Mutating a minibinder against a carboxymuconolactone decarboxylase-like protein

The target is a carboxymuconolactone decarboxylase-like domain-containing protein from Actinomycetota, possibly just one domain of it. The site is a mostly helical surface toward its N-terminus, and the binder is an 87-residue miniprotein. All structures and binding effects here come from computation, not experiment.

Target sequence: MPRIKAVTTGEAGPLLRTIYWFARRRFGAVPEPVAVSAHHRGLMMASARHELAVQKASKVLPASVRELAVYRVAQSLGCSWCVDFGTMLQRLDGLDIDRLKEIDNYAESDAYSAHERLAIAYADAMTSNPVSVTDEQVAELKDVFGEKGVIELSYQIGLENMRARVNSALGIVDQGFTSGDACRIPTP

Starting binder: GRPFSKEELAANLNIVADVLQEREPKMTKEQGDRAEQELKAGLEAIIAVLEAGASTAEASRIMRRMFRELYSIFPDEPRLRDFVRNQ

The predicted pose of the binder on its target:
Amino acid sequence: MPRIKAVTTGEAGPLLRTIYWFARRRFGAVPEPVAVSAHHRGLMMASARHELAVQKASKVLPASVRELAVYRVAQSLGCSWCVDFGTMLQRLDGLDIDRLKEIDNYAESDAYSAHERLAIAYADAMTSNPVSVTDEQVAELKDVFGEKGVIELSYQIGLENMRARVNSALGIVDQGFTSGDACRIPTP
Amino acid sequence: GRPFSKEELAANLNIVADVLQEREPKMTKEQGDRAEQELKAGLEAIIAVLEAGASTAEASRIMRRMFRELYSIFPDEPRLRDFVRNQ
């Protein structure tokens, strides 16, 4: 149960009611972070625009690299909502979600490519307190992904840090997107 | 058509929300997918126009287009028909 109650459909104005309909069709349920943040409509809308713009701009990294790094942040910060939603997204992108059980052993596991390992390690370095990113680490990432790739990866990891910290602080937890109870995504 | 007031834009969005909510159990997958696409396009445009400080005239034109497209998806919906015919 979130620490701030979600804005219900019955409490929602017409714009929010329409957004909720759209979200239910797309994801099978209204994402709880959206419904909780709806108490502050200005920030909810700003966040939605930012998410869409970032998604549109993030064209350089392979999906597996980006999504594994984001997943690792979610796991590390204990955002069970983020883990649930992120696992659903990986499955929809055709990625092997069974390997996620091995992610704590990513440095040794054959389930991950060398590029995926670099991304997961970078997520850990950026998420540590204090941040432990080194010059050598960034140089290696630049060699592999180019300047645009390093910026995109850094931004995605930073954005997930923000999402995970806010969701966790507000008590937003697993919503059943991966199990399918909340996700009514049509099969082909 | 004349620009809608902000209150009228809200009332028009309530009509859209009511139609979609009431029809959800019986609409086909194709109708739902088309409605979703048109709703996403309309809402994004209306929000962008209003955030840029544009007048309600542009939001009103986008709203009228959205109703016309939804009517083509649900031609048996009297609330959509009545809106389109009175514009």

At the start, the binder's first helix lies against target Pro14, Leu15, Arg17 and Trp21. Its second helix meets target Thr18, Trp21, Phe22, Arg25 and Met45. Each design is made from, and compared with, the baseline, meaning the best design so far. Mutations always refer to the binder.

Design 1. The binder is changed by p.Leu20Tyr/p.Gly32Asn, and what follows for predicted binding is severe impairment. In the baseline, Leu20 on the first helix rests against target Trp21, while the backbone of Gly32 on the second hydrogen-bonds to target Arg25. The variant has no reliable pose to inspect. Both replacements add bulk, so crowding is plausible, but either could be responsible.

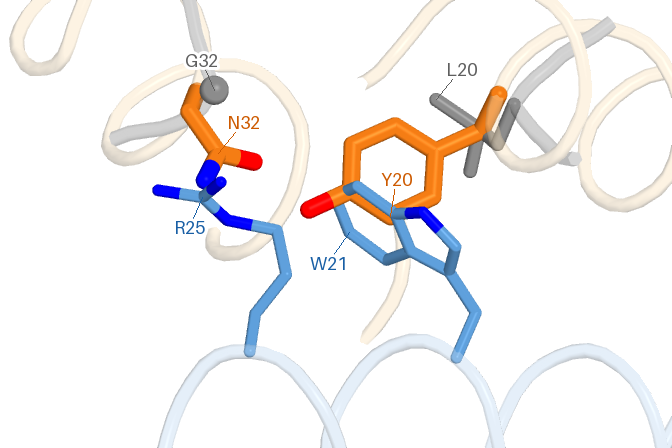
p.Leu20Tyr/p.Gly32Asn overlaid on the baseline pose near target Trp21 and Arg25, with old side chains gray, new ones orange and target residues blue. Dashes in these pictures mark polar contacts in a single prediction; a bond that most other predictions lack is treated as absent in the text.

Design 2. The p.Asn14Tyr/p.Gly32Asp/p.Ala35Trp variant is predicted to be strongly affinity-reducing. Binder Asn14 normally touches target Pro14 and hydrogen-bonds to target Arg17, and binder Ala35 just grazes target Trp21. Aspartate near target Arg25 might sound attractive, but the complex cannot be modelled with confidence. Positions 32 and 35 may lack room for larger residues.

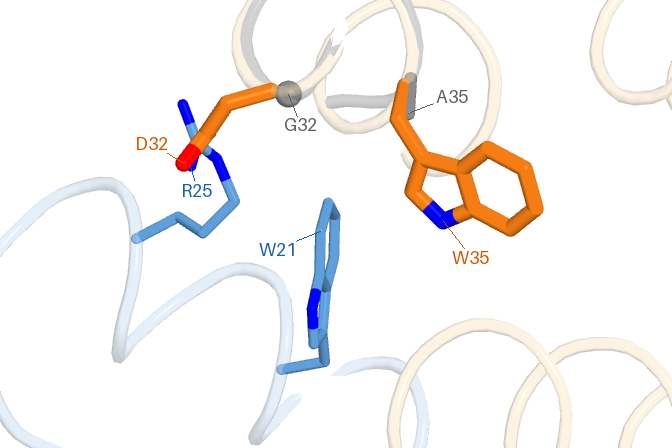
p.Gly32Asp/p.Ala35Trp overlaid on the baseline pose beside target Trp21 and Arg25.

Design 3. Against the target, p.Asn14His/p.Ala17Ser/p.Leu20Phe makes for a much worse binder in the prediction. These first-helix positions ordinarily meet target Pro14, Arg17 and Trp21, with binder Ala17 lying against the arginine. The new pose is too uncertain to read. Rings at 14 and 20 may fit poorly, and serine is a weaker helix former than alanine.

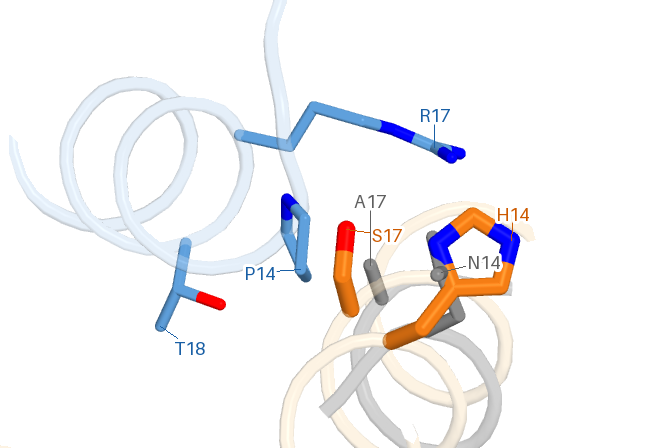
p.Asn14His/p.Ala17Ser with target Pro14, Arg17 and Thr18.

Design 4. The predicted affinity class for p.Asn14Gly/p.Leu43Ile is essentially unaltered. Glycine leaves only glancing contact with target Pro14 and Arg17, and the hydrogen bonds from binder positions 14 and 21 to that arginine disappear. On the second helix, Ile43 settles against target Leu15 and Thr18, which leucine only brushed. The losses and gains may cancel, and the baseline stays.

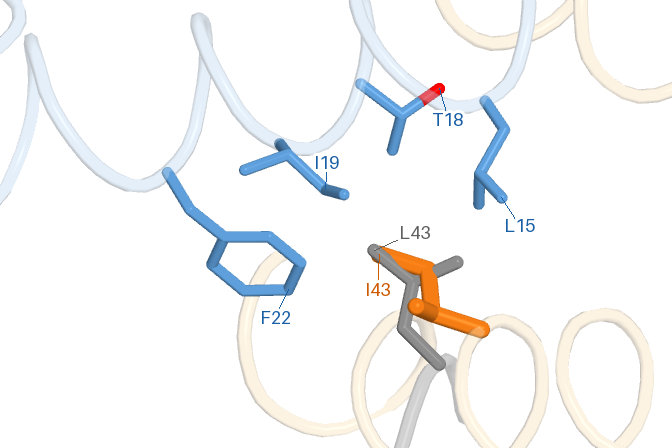
p.Leu43Ile among target Leu15, Thr18, Ile19 and Phe22.

Design 5. For p.Asn14Tyr/p.Leu20Met/p.Glu44Ile, we'd expect binding to be far weaker than the baseline's. No dependable pose emerges. Binder Glu44 has no steady target contact to lose, which points suspicion toward the other positions. Since a design with glycine at 14 holds up, an awkward tyrosine or disturbed packing on target Trp21 seems likelier than the missing asparagine hydrogen bond.

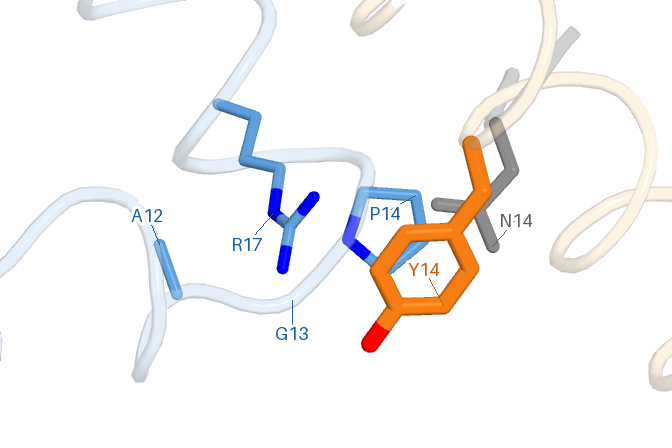
p.Asn14Tyr beside target Gly13, Pro14 and Arg17.

Design 6. The binder is changed by p.Ala17Arg/p.Gly32Tyr, and the computed result is a large impairment, with no trustworthy pose. The new arginine puts length and positive charge where alanine sat against the target's own Arg17. Tyrosine adds a large ring where the binder backbone meets target Arg25. Either could prevent close approach.

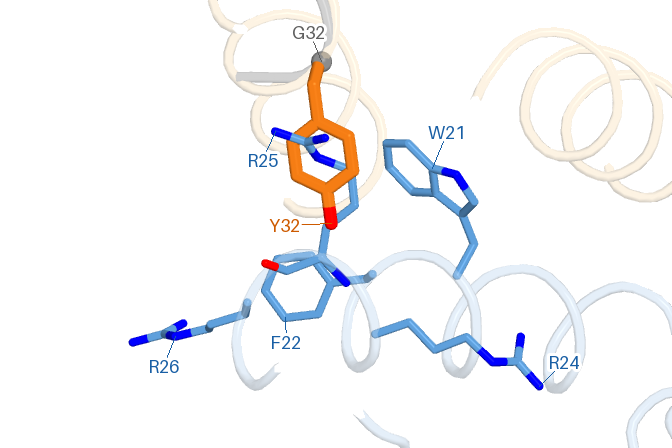
p.Gly32Tyr overlaid on the baseline pose near target Trp21, Phe22, Arg25 and Arg26.

Design 7. In the modelled complex, p.Glu36Asp/p.Ile47Leu is a strongly affinity-reducing change. Binder Glu36 lies across target Trp21 and Phe22 and forms a salt bridge with Arg25, while binder Ile47 contacts target Met45. Both swaps look conservative, yet the pose becomes unreliable. Aspartate keeps the charge but is one carbon shorter, so it may fail to cover the aromatic rings. A contribution from Leu47 cannot be excluded.

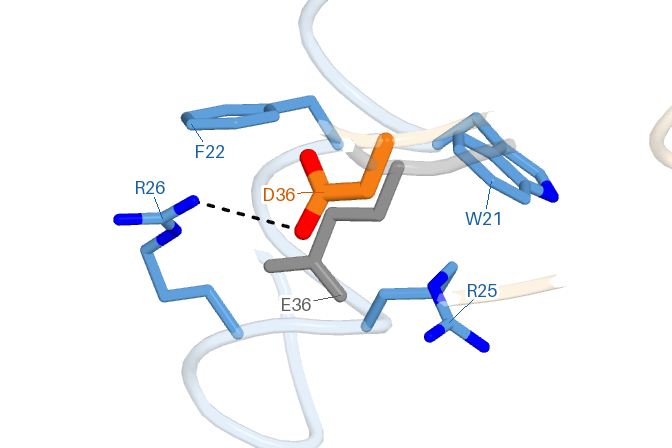
p.Glu36Asp with target Trp21, Phe22, Arg25 and Arg26.

Design 8. Against the target, p.Leu20Val/p.Glu24Met/p.Glu44Thr makes for a worse predicted binder. Val20 still reaches target Trp21, and Thr44, like the glutamate, has no stable partner. Met24 trades a hydrogen bond to Trp21 for packing on target Trp21 and Arg24. Binder Gln21 also loses its hydrogen bond to target Arg17. New contacts elsewhere, including a salt bridge from binder Glu36 to target Arg26, apparently do not compensate.

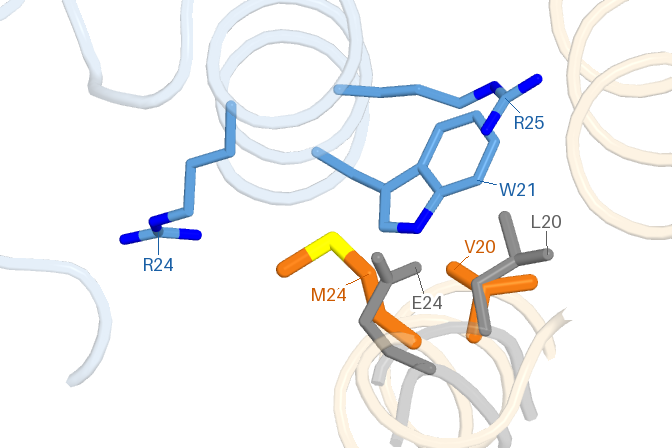
p.Leu20Val/p.Glu24Met around target Trp21, Arg24 and Arg25.

Design 9. The predicted affinity class for p.Gln21Glu/p.Glu36Met is improved, and this becomes the baseline. Binder Glu21 turns a hydrogen bond with target Arg17 into a salt bridge. Met36 gives up the salt bridge to target Arg25 but packs against Trp21, Phe22, Arg25 and Arg26. A long, flexible, nonpolar side chain suits both aromatic faces and arginine stems, so coverage may matter more than charge here. Binder Leu20 also gains a backbone hydrogen bond with target Trp21. The two mutations share the credit.

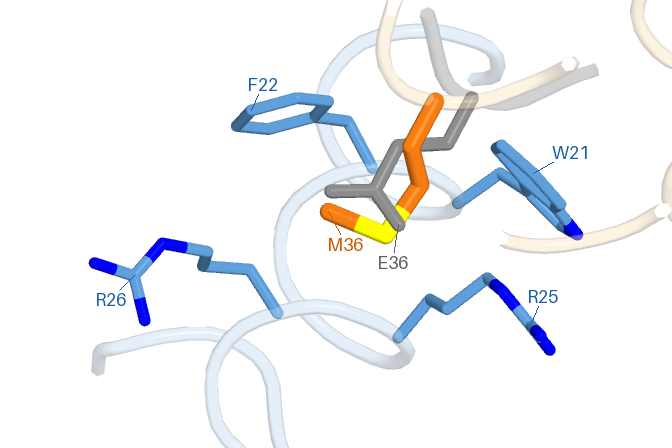
p.Glu36Met against target Trp21, Phe22, Arg25 and Arg26.

Design 10. For p.Ala10Arg/p.Asn14Lys, we'd expect binding to be stronger than the baseline's, and both mutations carry forward. The local contacts don't explain why. Arg10 only skims target Pro14, as alanine did. Lys14 keeps the proline contact but replaces a hydrogen bond to target Arg17 with a nearby like charge. Farther away, binder Glu51 gains a salt bridge to target Arg41 while binder Glu44 loses touch with target Leu52, so the binder may be sitting a little differently.

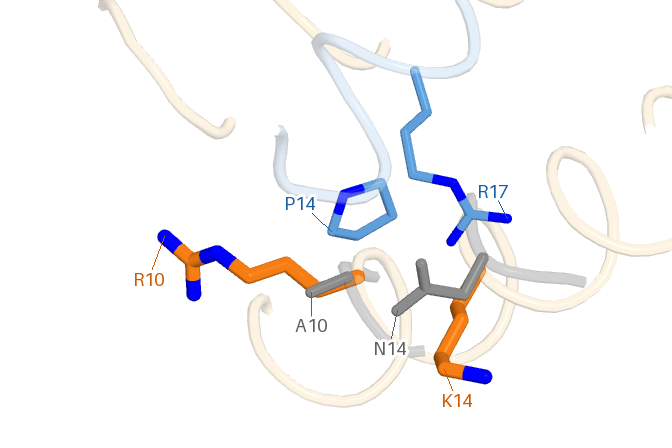
p.Ala10Arg/p.Asn14Lys near target Pro14 and Arg17.

Design 11. The binder is changed by p.Leu13Met/p.Val16Ile, with no net effect on predicted binding. Met13 covers the same target residues as leucine, namely Pro14, Leu15 and Thr18. Ile16 just reaches Thr18, where valine had no steady contact. Both first-helix swaps preserve nonpolar character, which fits the outcome, although a salt bridge gained between binder Asp33 and target Arg25 brings no evident benefit. The baseline is unchanged.

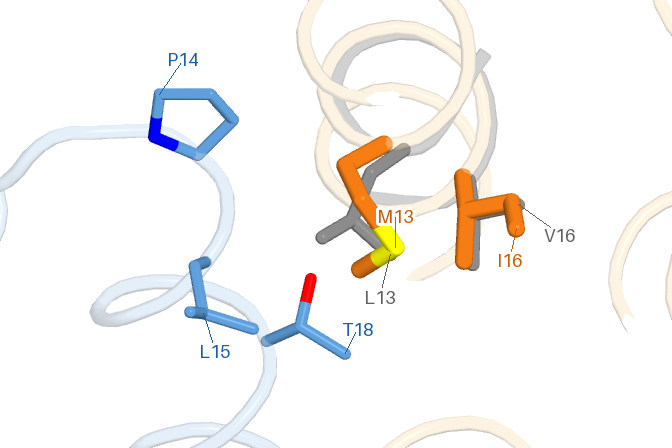
p.Leu13Met/p.Val16Ile with target Pro14, Leu15 and Thr18.

Design 12. The p.Leu13Met/p.Lys40Gly/p.Glu51Met variant is computed to be affinity-enhancing and becomes the baseline. Met13 again keeps leucine's contacts, so the second-helix mutations are likelier contributors. Gly40 gives up most of lysine's contact with target Phe22, but removes a positive charge near an arginine-rich patch. Met51 drops the salt bridge to target Arg41 and extends its packing from Met45 to Ala46 and Arg49. Binder Glu44 now meets target Leu52 and pairs with Lys56. Broader contact along this target helix may explain the gain.

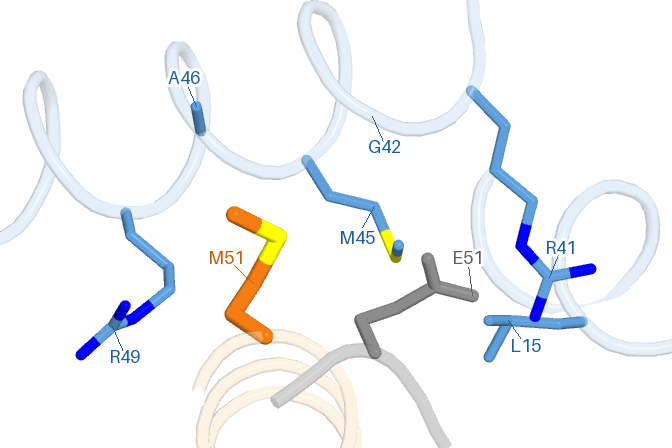
p.Glu51Met near target Arg41, Met45, Ala46 and Arg49.

Design 13. Against the target, p.Glu21Trp/p.Ala48Glu makes for an essentially unchanged binder in the prediction. The binder's new tryptophan spreads over target Thr9, Arg17, Tyr20, Trp21 and Arg24 and hydrogen-bonds to the Arg17 backbone, at the cost of glutamate's salt bridge. Glu48 packs on target Arg49, which alanine hardly reached. The added surface may only repay the lost charge pairing, and neither mutation is kept.

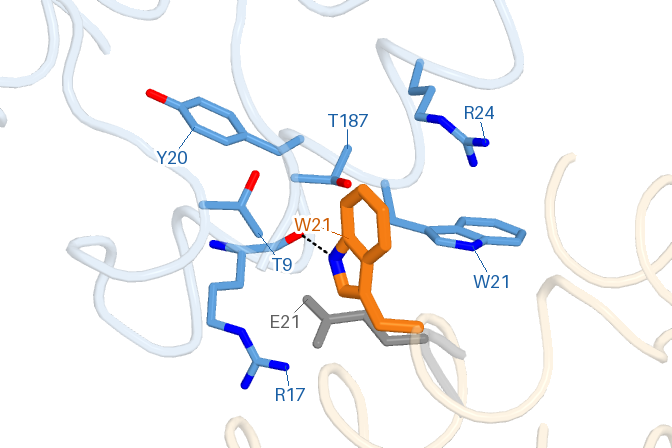
p.Glu21Trp among target Thr9, Arg17, Tyr20, Trp21 and Arg24.

Design 14. The predicted affinity class for p.Glu24Thr/p.Leu39Val/p.Glu77Asp is improved, giving a new baseline. Thr24 preserves the hydrogen bond to target Trp21 but loses glutamate's salt bridge to Arg25. Val39 stays on Trp21 and lets go of target Thr18, while position 77, in a loop, has no steady contact before or after. Binder Leu50 now reaches target Met45. Smaller residues around the tryptophan may let the helices seat better, though the contacts offer no clear explanation.

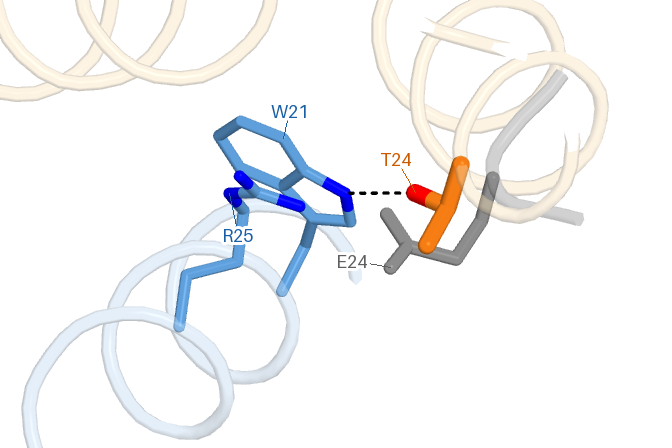
p.Glu24Thr beside target Trp21 and Arg25.

Design 15. For p.Ala35Glu/p.Val39Asp, we'd expect binding to be far weaker than the baseline's, which stands. Both original residues, a turn apart on the second helix, press against target Trp21. The variant yields no credible pose. Burying carboxylates against an indole ring would strip them of water without supplying a countercharge, a likely reason for the collapse.

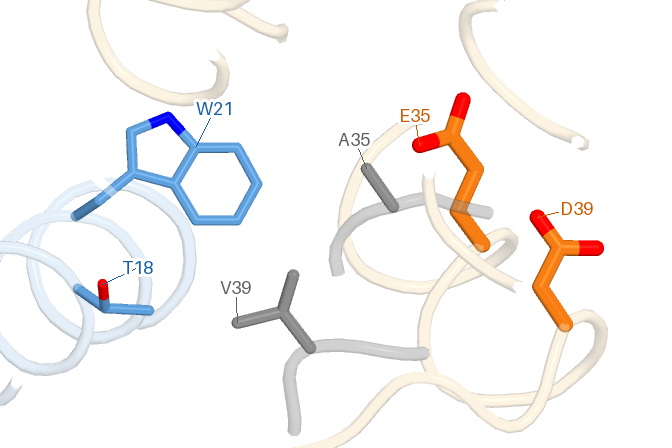
p.Ala35Glu/p.Val39Asp overlaid on the baseline pose near target Thr18 and Trp21.

Design 16. The binder is changed by p.Met13Lys/p.Ala35Ile/p.Met36Asp, and what follows for modelled binding is impairment. Lys13 keeps target Pro14 but loses Leu15 and Thr18, and brings its charge near target Arg41. Ile35 touches target Trp21 and Phe22, while binder Val39 shifts from the former to the latter. Asp36 forms a salt bridge with target Arg25 but surrenders methionine's packing. As in design 7, aspartate may be too short and polar for this spot, though it is not tested alone.

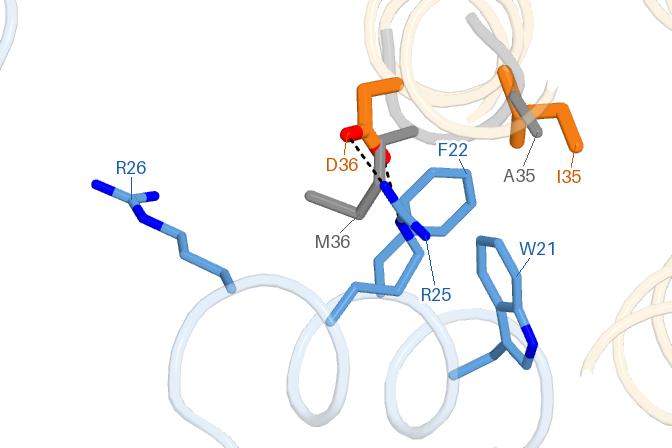
p.Ala35Ile/p.Met36Asp with target Trp21, Phe22, Arg25 and Arg26.

The overall best is design 14, which accumulates the mutations of designs 9, 10, 12 and 14. It is predicted to bind far better than the starting binder, with a confidently modelled interface.

Final binder: GRPFSKEELRANMKIVADVLEERTPKMTKEQGDRAMQEVGAGLEAIIAVLMAGASTAEASRIMRRMFRELYSIFPDDPRLRDFVRNQ

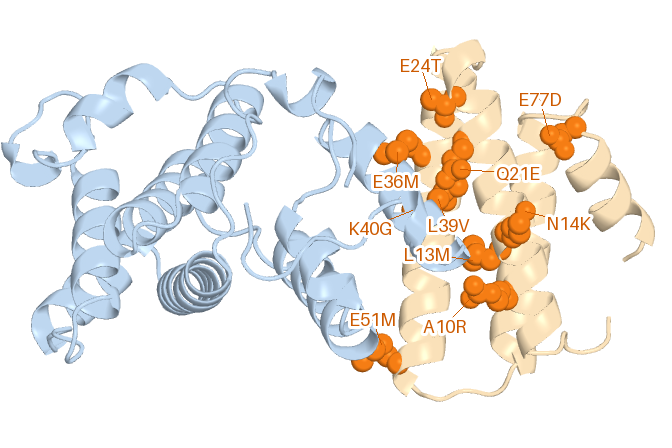
The final complex, with the target pale blue, the binder pale orange and side chains that differ from the start shown as orange spheres.

So what does this target want? Since mutations always come in groups, single-position preferences remain inferences. Above all, the predictions favor a close, mostly nonpolar fit around target Trp21 and Phe22. On the binder that means Leu20, Met27, small Ala35, long Met36 and compact Val39, with Thr24 supplying a hydrogen bond. Glycine is the safest choice at 32, as every design replacing it loses its pose.

Around target Arg17, the predictions favor a small Ala17 on the binder, with Asp18 and Glu21 as salt-bridge partners, although tryptophan at 21 is tolerated. Leucine or methionine at binder position 13 covers target Pro14, Leu15 and Thr18, with Arg10 and Lys14 flanking the proline. Along the second helix, Leu43 meets target Thr18, Ile19 and Phe22. Ile47, Leu50 and Met51 form a nonpolar face against target Met45, and Glu44 pairs with target Lys56.

The predictions argue against rings at binder positions 14 and 20, larger residues at 17, 32 and 35, aspartate at 36 or 39, and lysine at 13. Despite the target's many arginines, they favor acidic residues only where these do not displace nonpolar packing.